Mutations in a minibinder directed at a DUF4844 domain

The target was a DUF4844 domain-containing protein from a Bacteroidales bacterium. Its site was largely helical, mixing hydrophobic side chains with charged patches. All structures and binding effects here were computational estimates and would require testing by experiment.

Target sequence: MTPEELGTKMGDIAAQAFNFLYDNLVKSPKITANLKKKVKLEREKTFAQLIPLIKQYRTFGEEDATEIRRIMALQYLEGMNGSETEIYELNSVVGTIFEGDDKDFMMDTVSLFMILEFLDEHDDEDSQTLYKHVGLL

Starting binder, with 69 residues and two helices: SKKEKLEKKLIKIVELHKSAFEYFYEYLDENDDDDEEERRRRRERRIESLDDFYEIALEAIEEREERNQ

A model of the two together, with the target as the first chain:
């Protein structure tokens, strides 16, 4: 893939993940077992598509990698449904999710929010835990 | 304008990501060895990463606007 094609594809995947979380978390304030199962399945689907693309991204030199990140960021922002107000509502729901004690659900949710943070490797233990959870390690 | 809407979205997404990182890493730190310097370094690295994302996305918005003129 070209840098443009790769950035566009990853950006579309990121926007779809964000829209899924918005549709399923903002309108449903109760964290049920069924919701957790849906989020887990979406994370599995998302990262099955995303992991090969991340590995390809990491083969590019810095100039191309910067272009890929720019294209991905713009595609992500344009693909997000909703206004700035609706995005802000999701921020309050994030706190509710993290008040729970379900580490797998938190990692599934965080992974879907923070797809851009998976592009470049971080060596700290917390990042490594998340990479192992989604299958990147 | 379309540019202004994207910029407002960008600000809110960065705020959302910062909140998510703060909650997630605070949760993991409660179960970690209590090296205060290591926790500070991780937090600084995350803030730096999000500032980089903000700048990259802003540049992309401006470049697309220039092409559309």
């Amino acid at each position: 893939m070209t840098p443009e094609e790769l950035g566009t594809k990853m950006g579309d995947i990121a926007a779809q993940a964000f829209n899924f979380l918005y549709d399923n978390l903002v309108k449903s304030p109760k964290i049920t077992a069924n919701l957790k199962k849906k989020v887990k399945l979406e994370r599995e689907k998302t990262f099955a598509q995303l992991i090969p693309l991340i590995k390809q991204y990491r083969t590019f030199g810095e100039e191309d990698a910067t272009e890929i990140r720019r294209i991905m960021a713009l595609q992500y922002l344009e693909g997000m449904n909703g206004s700035e107000t609706e995005i802000y509502e999701l921020n309050s729901v994030v706190g509710t999710i993290f008040e729970g004690d379900d580490k797998d659900f938190m990692m599934d949710t965080v992974s879907l929010f923070m797809i851009l943070e998976f592009l470049d490797e971080h060596d700290d233990e917390d990042s490594q835990t998340l990479y192992k959870h989604v299958g990147l390690l | 304008s379309k540019k202004e809407k994207l910029e407002k979205k960008l600000i809110k997404i960065v705020e959302l990501h910062k909140s998510a990182f703060e909650y997630f890493y605070e949760y993991l730190d409660e179960n970690d060895d209590d090296d205060e310097e290591e926790r500070r370094r991780r937090r600084e690295r995350r803030i730096e990463s999000l500032d980089d994302f903000y700048e990259i996305a802003l540049e992309a918005i401006e470049e697309r606007e220039e092409r559309n003129q």

Each mutant was built on, and compared with, the best design so far, termed the incumbent. Mutated residues belonged to the binder, and their contact partners to the target.

In L10F+L16F+R46Y, Leu10 had rested on target Leu77, Leu16 on Leu90, Asn91 and Phe113, and Arg46 had bonded to His122, Ser127 and Asp124. The prediction was a worse binder, with no reliable placement on the target. Crowding by the larger rings or loss of the arginine's charge could have been responsible.

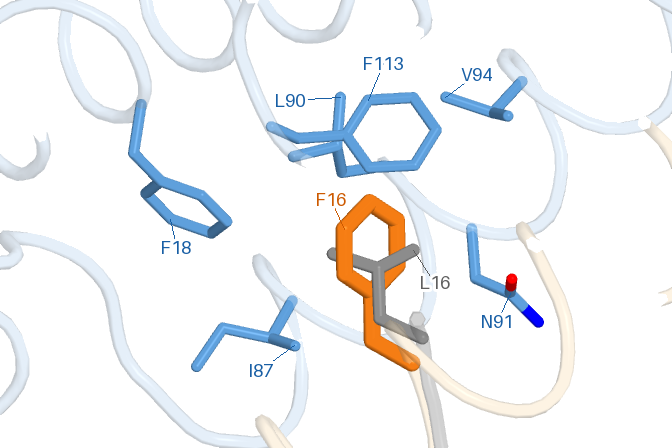
L16F near target Leu90, Asn91 and Phe113, with the old side chain gray, the new one orange and target residues blue. Throughout, dashed lines are the polar contacts of just the one model drawn; the text follows the consensus of the predictions, so the two can differ.

Y23M+Y27N+S49R replaced Tyr23, against target Gly95 and Phe98, Tyr27, against Lys103 and Met106, and Ser49, hydrogen-bonded to Glu117. The mutant was expected to strengthen the complex and became the incumbent. Met23 kept the same partners, Asn27 bonded to the Phe98 backbone, and Arg49 formed a salt bridge with Glu117 while touching His122. A positive charge plausibly suited this acidic patch, although its contribution was not isolated.

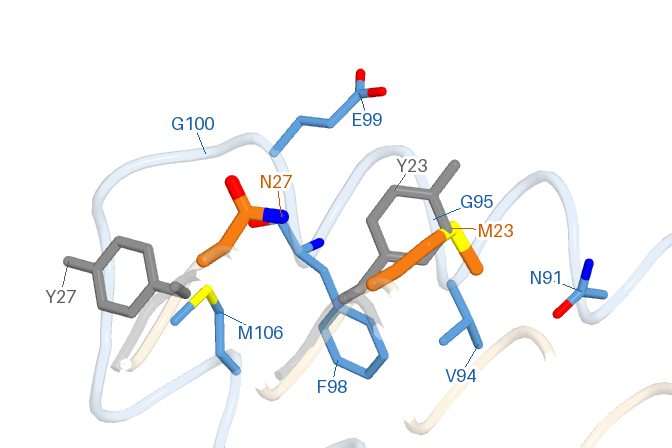
Y23M and Y27N near target Gly95, Phe98 and Met106.

L10I+K12L+F21R altered residues contacting target Leu77, Glu84 and the Met114/Glu117 pair, respectively. The computed effect on binding was unfavorable, and no dependable complex emerged. Placing a charge against hydrophobic Met114 was one possible cause.

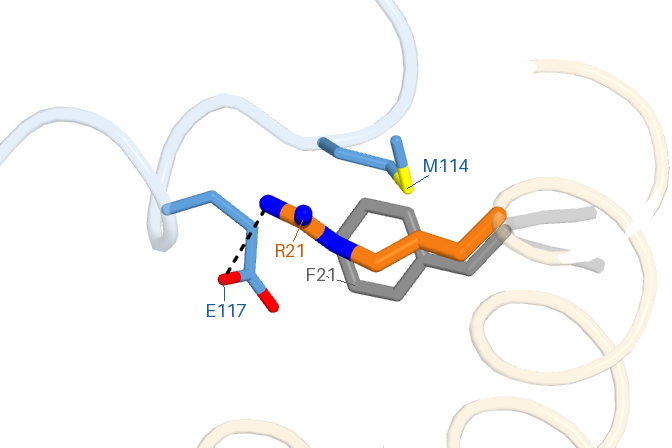
F21R beside target Met114 and Glu117.

In F24Y+I56K, Phe24 had nestled among target Phe98, Met106, Met107 and Val110, and Ile56 had lain against Arg69 and Arg70. The mutant was predicted to underperform the incumbent by a wide margin and could not be positioned with confidence. A hydroxyl in a nonpolar pocket and a lysine beside two arginines were both plausible liabilities.

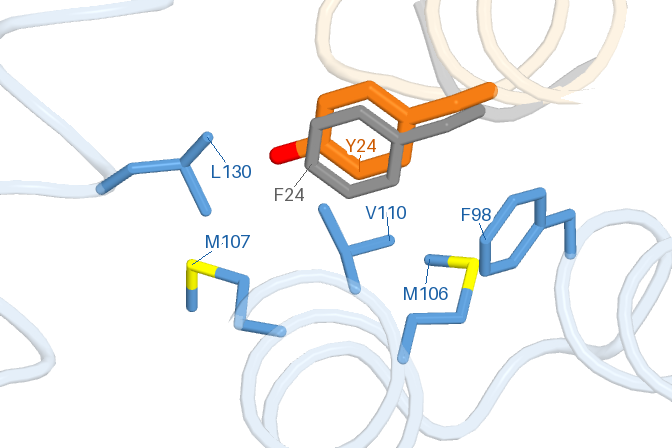
F24Y among target Phe98, Met106, Met107 and Val110.

Y25Q+I61V+R64E changed Tyr25, against target Asp126, Ile61, grazing Leu74 and Leu77, and Arg64, which touched Leu74 and paired with Glu78. Modelled binding was severely impaired, leaving the arrangement of the complex uncertain. The charge reversal may have turned attraction to Glu78 into repulsion.

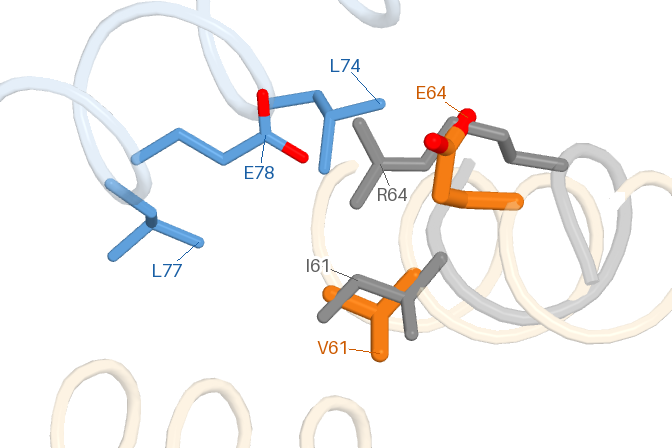
R64E and I61V near target Leu74, Leu77 and Glu78.

N27Y+R64K reverted Asn27, bonded to the target Phe98 backbone, and exchanged Arg64, in contact with Leu74 and Glu78. The predicted outcome was an improvement, and both mutations were kept. Tyr27 hydrogen-bonded to Asp101 and met Lys103 and Met106, while Lys64 preserved the Glu78 salt bridge. The ring's broader reach may have helped, suggesting that asparagine had not driven the earlier gain.

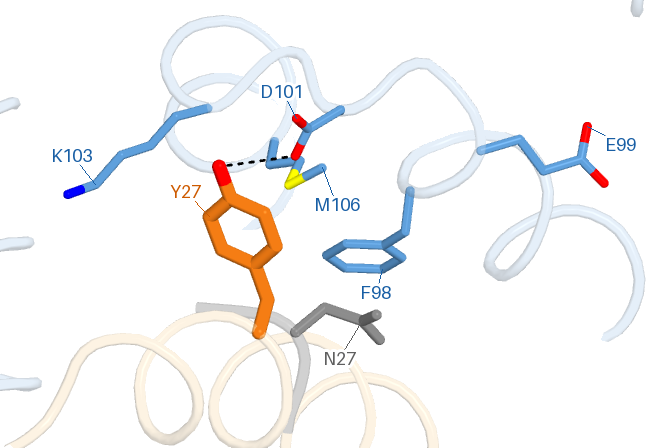
N27Y near target Phe98, Asp101, Lys103 and Met106.

In K8H+K9I, Lys8 had touched target Glu84, while Lys9 had leaned on Ile87 and hydrogen-bonded to the backbone of Leu77 and Met80. The calculation gave a poorer binder. His8 and Ile9 retained the Glu84 and Ile87 contacts, but isoleucine had no side-chain donor for the backbone bonds, whose loss likely mattered.

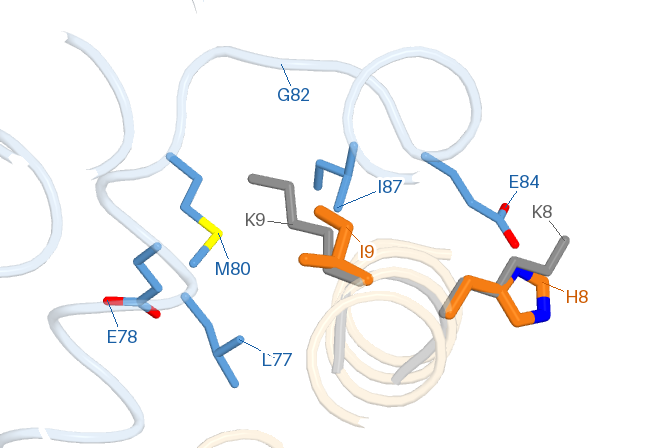
K8H and K9I near target Leu77, Met80, Glu84 and Ile87.

F24Y+A57S+A60K replaced Phe24, in its pocket of target Phe98, Met107, Val110 and Leu130, Ala57, skimming Ala73 and Leu77, and Ala60, against Arg70 and Leu74. The complex was expected to weaken greatly, and no credible binding mode was found. This second setback involving Tyr24 cast suspicion on its hydroxyl, though Lys60 could also have crowded or repelled Arg70.

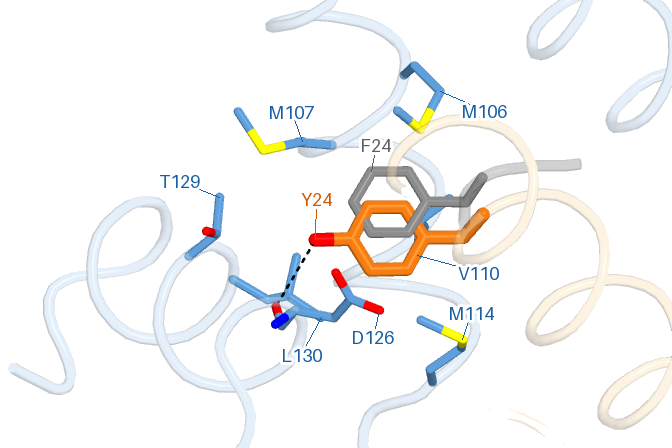
F24Y near target Met107, Val110 and Leu130.

In I13V+F53Y+E59L, Ile13 had contacted target Phe18, Met80 and Ile87, Phe53 had covered Ala73 and Leu116, and Glu59 had brushed Arg70. The predicted effect was unfavorable. Val13 lost Phe18, Tyr53 left Ala73 and bonded to the Leu116 backbone, and Leu59 remained marginal. Thinner hydrophobic packing was a possible explanation.

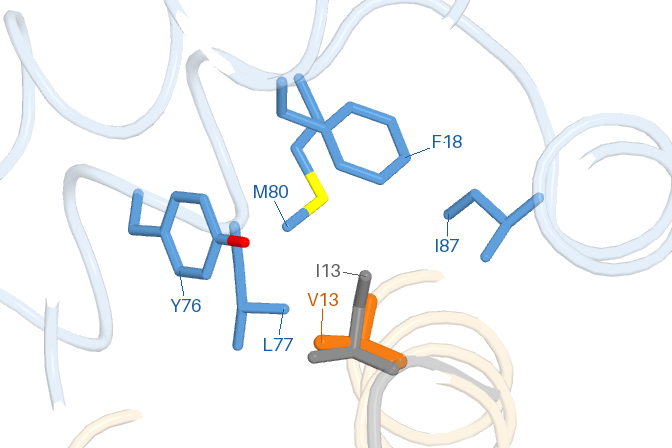
I13V near target Phe18, Met80 and Ile87.

A20V+D33S changed Ala20, against target Phe113, and Asp33, a loop residue without a stable partner. The mutant outperformed the incumbent in the prediction and replaced it. Val20 reached Val110 and Met114 as well as Phe113, perhaps filling spare hydrophobic space. Ser33 made no lasting contact, but removed a negative charge from the binder's acidic loop.

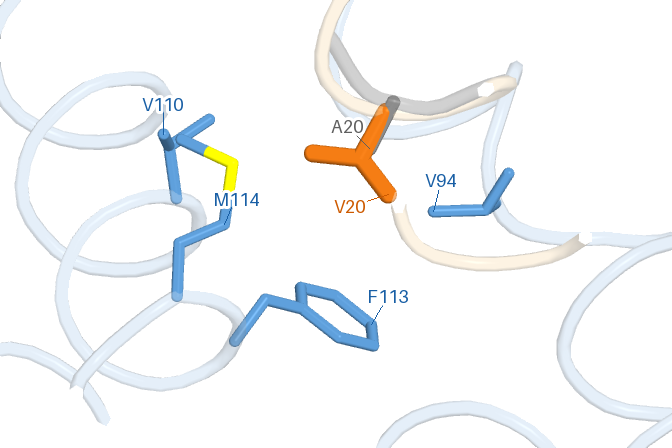
A20V among target Val110, Phe113 and Met114.

V20I+F53A altered Val20, on target Val110, Phe113 and Met114, and Phe53, on Ala73, Tyr76 and Leu116. Computed binding was impaired. Ile20 traded Met114 for Val94, whereas Ala53 had no persistent contact, making loss of the ring the likelier cause.

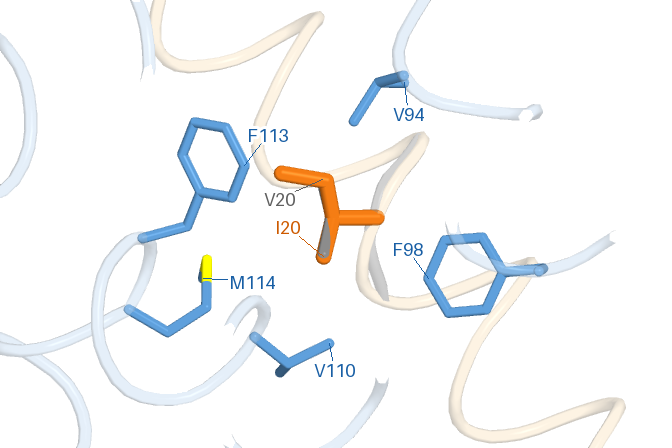
V20I near target Val94, Val110, Phe113 and Met114.

In K12A+E15V+I56E, Lys12 had touched target Glu84 and Ile87, Glu15 had grazed Asn91, and Ile56 had lain along Arg69 and Arg70. An improvement was predicted, and all three mutations were carried forward. Ala12 added Tyr88 to its partners, Val15 stayed peripheral, and Glu56 gained a salt bridge with Arg69. Charge complementarity there would also fit the earlier decline with Lys56, although neither substitution was tested alone.

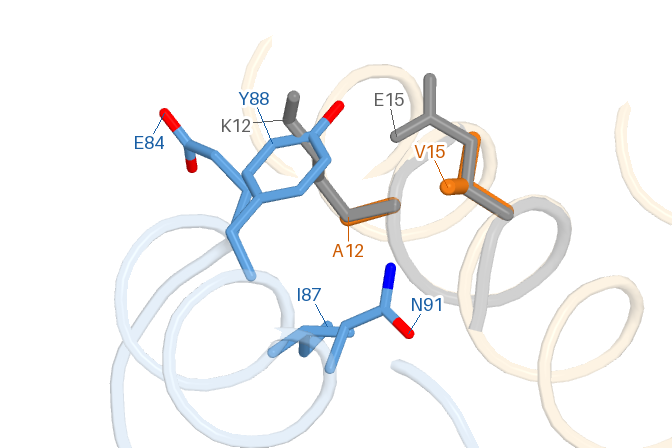
K12A and E15V near target Glu84, Ile87, Tyr88 and Asn91.

D32T+E65F replaced Asp32, close to the like-charged target Glu125, and Glu65, which had no regular partner. The model showed essentially no change in binding, so the incumbent stood. Neither new residue engaged the target, and any repulsion relieved in the loop was apparently minor.

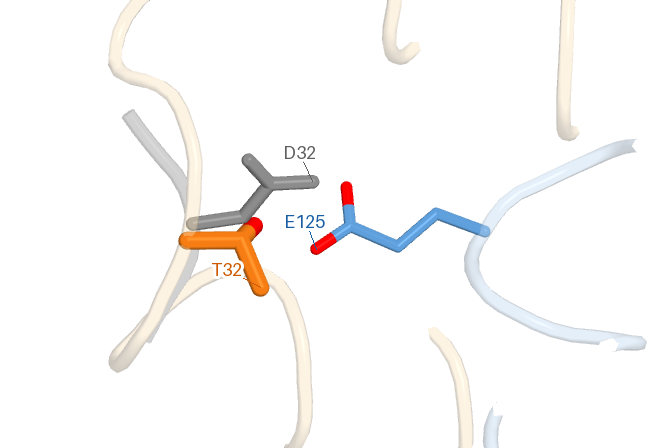
D32T near target Glu125.

In I13Y+Y27I, Ile13 had contacted target Phe18, Tyr76, Met80 and Ile87, and Tyr27 had touched Met106. The mutant was expected to leave the complex about as strong and was not adopted. Tyr13 hydrogen-bonded to Tyr76 and met Met80 and Leu116, while Ile27 reached Phe98 and Met106. These gains may have offset losses, including the hydrogen bonds of binder His17.

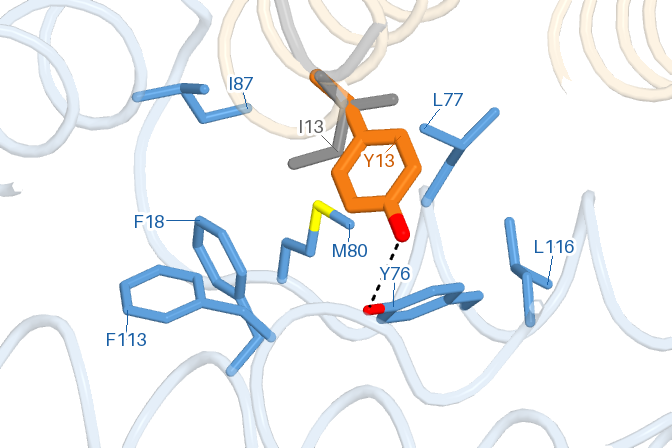
I13Y near target Phe18, Tyr76, Met80 and Leu116.

H17L+V20A changed His17, hydrogen-bonded to target Tyr76 and the Phe113 backbone, and Val20, on Val110, Phe113 and Met114. The computed effect was neutral, and the incumbent remained. Both new residues made only glancing contacts. The contacts did not explain this tolerance, which tempered the case for valine at position 20.

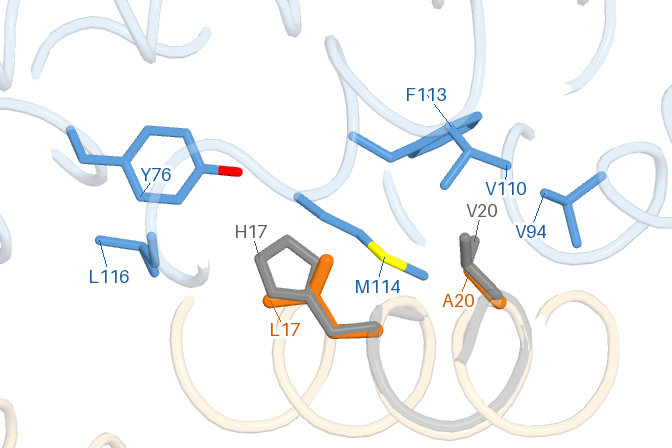
H17L and V20A near target Tyr76, Val110, Phe113 and Met114.

H17L+L28V again removed the bonds of His17 to target Tyr76 and Phe113, and shortened Leu28, which had touched Asp126. The mutant was predicted to perform like the incumbent and was set aside. Leu17 settled against Phe113 and Met114, while Val28 lost contact. The histidine's hydrogen bonds thus appeared dispensable.

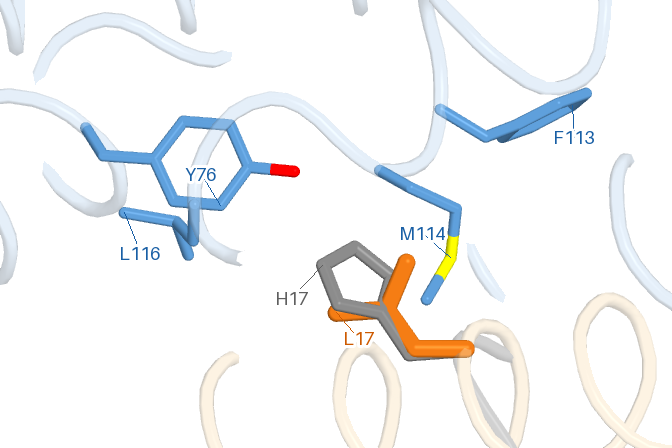
H17L near target Tyr76, Phe113 and Met114.

In M23Q+A57S, Met23 had spanned target Val94, Gly95 and Phe98, and Ala57 had skimmed Ala73. Modelled binding was roughly unchanged, and neither mutation was retained. Gln23 kept only Phe98 and Ser57 stayed marginal, suggesting that both positions tolerated polarity and that Ser57 had not caused the earlier large decline.

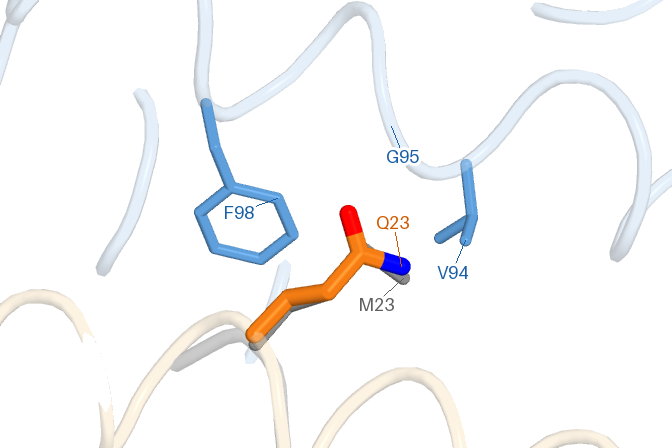
M23Q near target Val94, Gly95 and Phe98.

L10A+E59D shortened Leu10, against target Leu77, and Glu59, salt-bridged to Arg70. The predicted outcome was a decline. Ala10 still touched Leu77, but Asp59 lost its partner, and binder Arg49 lost Glu117 and His122. Shorter reach and the disturbed charge pairs probably contributed.

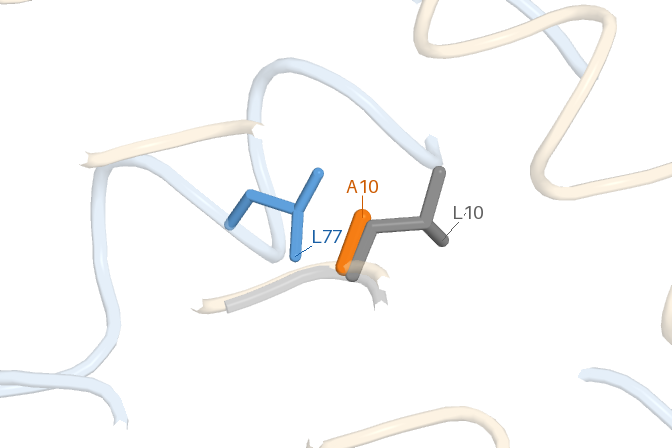
L10A beside target Leu77.

The best design overall was the incumbent established by K12A+E15V+I56E. It differed from the start by K12A+E15V+A20V+Y23M+D33S+S49R+I56E+R64K, and was predicted to bind far better, with a confidently modelled interface.

Final binder sequence: SKKEKLEKKLIAIVVLHKSVFEMFYEYLDENDSDDEEERRRRRERRIERLDDFYEEALEAIEEKEERNQ

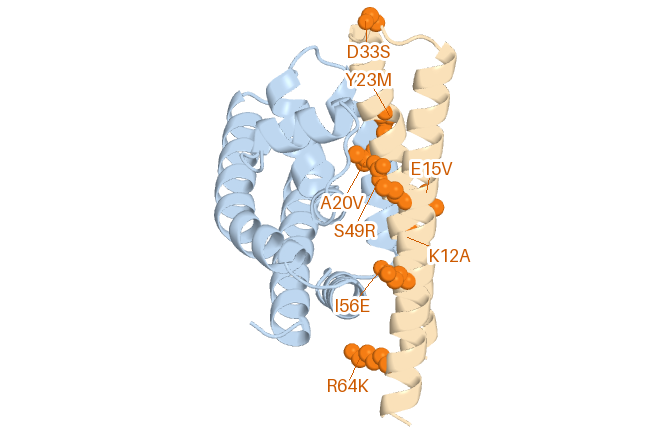
The whole final complex, with the target pale blue, the binder pale orange and side chains that differ from the start as orange spheres.

Because mutations came in groups, individual preferences remained inferences. The predictions favored a hydrophobic face on the binder's first helix: Leu10 against target Leu77, Ile13 near Met80, Leu16 against Leu90 and Phe113, a compact nonpolar residue at 20, Phe21 against Met114, and Phe24 among Phe98, Met107 and Val110. On the second helix they favored Phe53 over target Ala73 and Leu116, and a small residue at 60.

Around this core, the predictions favored polar complementarity: binder Lys9 donating hydrogen bonds to the target backbone, Arg46, Arg49 and Lys64 facing target Asp126, Glu117 and Glu78, and glutamates at 56, 59 and 63 facing Arg69 and Arg70. Binder positions 17, 23, 27, 28, 32, 57 and 65 tolerated some variation. Changes to avoid, on these predictions, were a hydroxyl at 24, larger rings at 10 and 16, removal of the ring at 21 or 53, loss of the donor at 9, lysine near the target's arginine pair, and an acid facing its Glu78.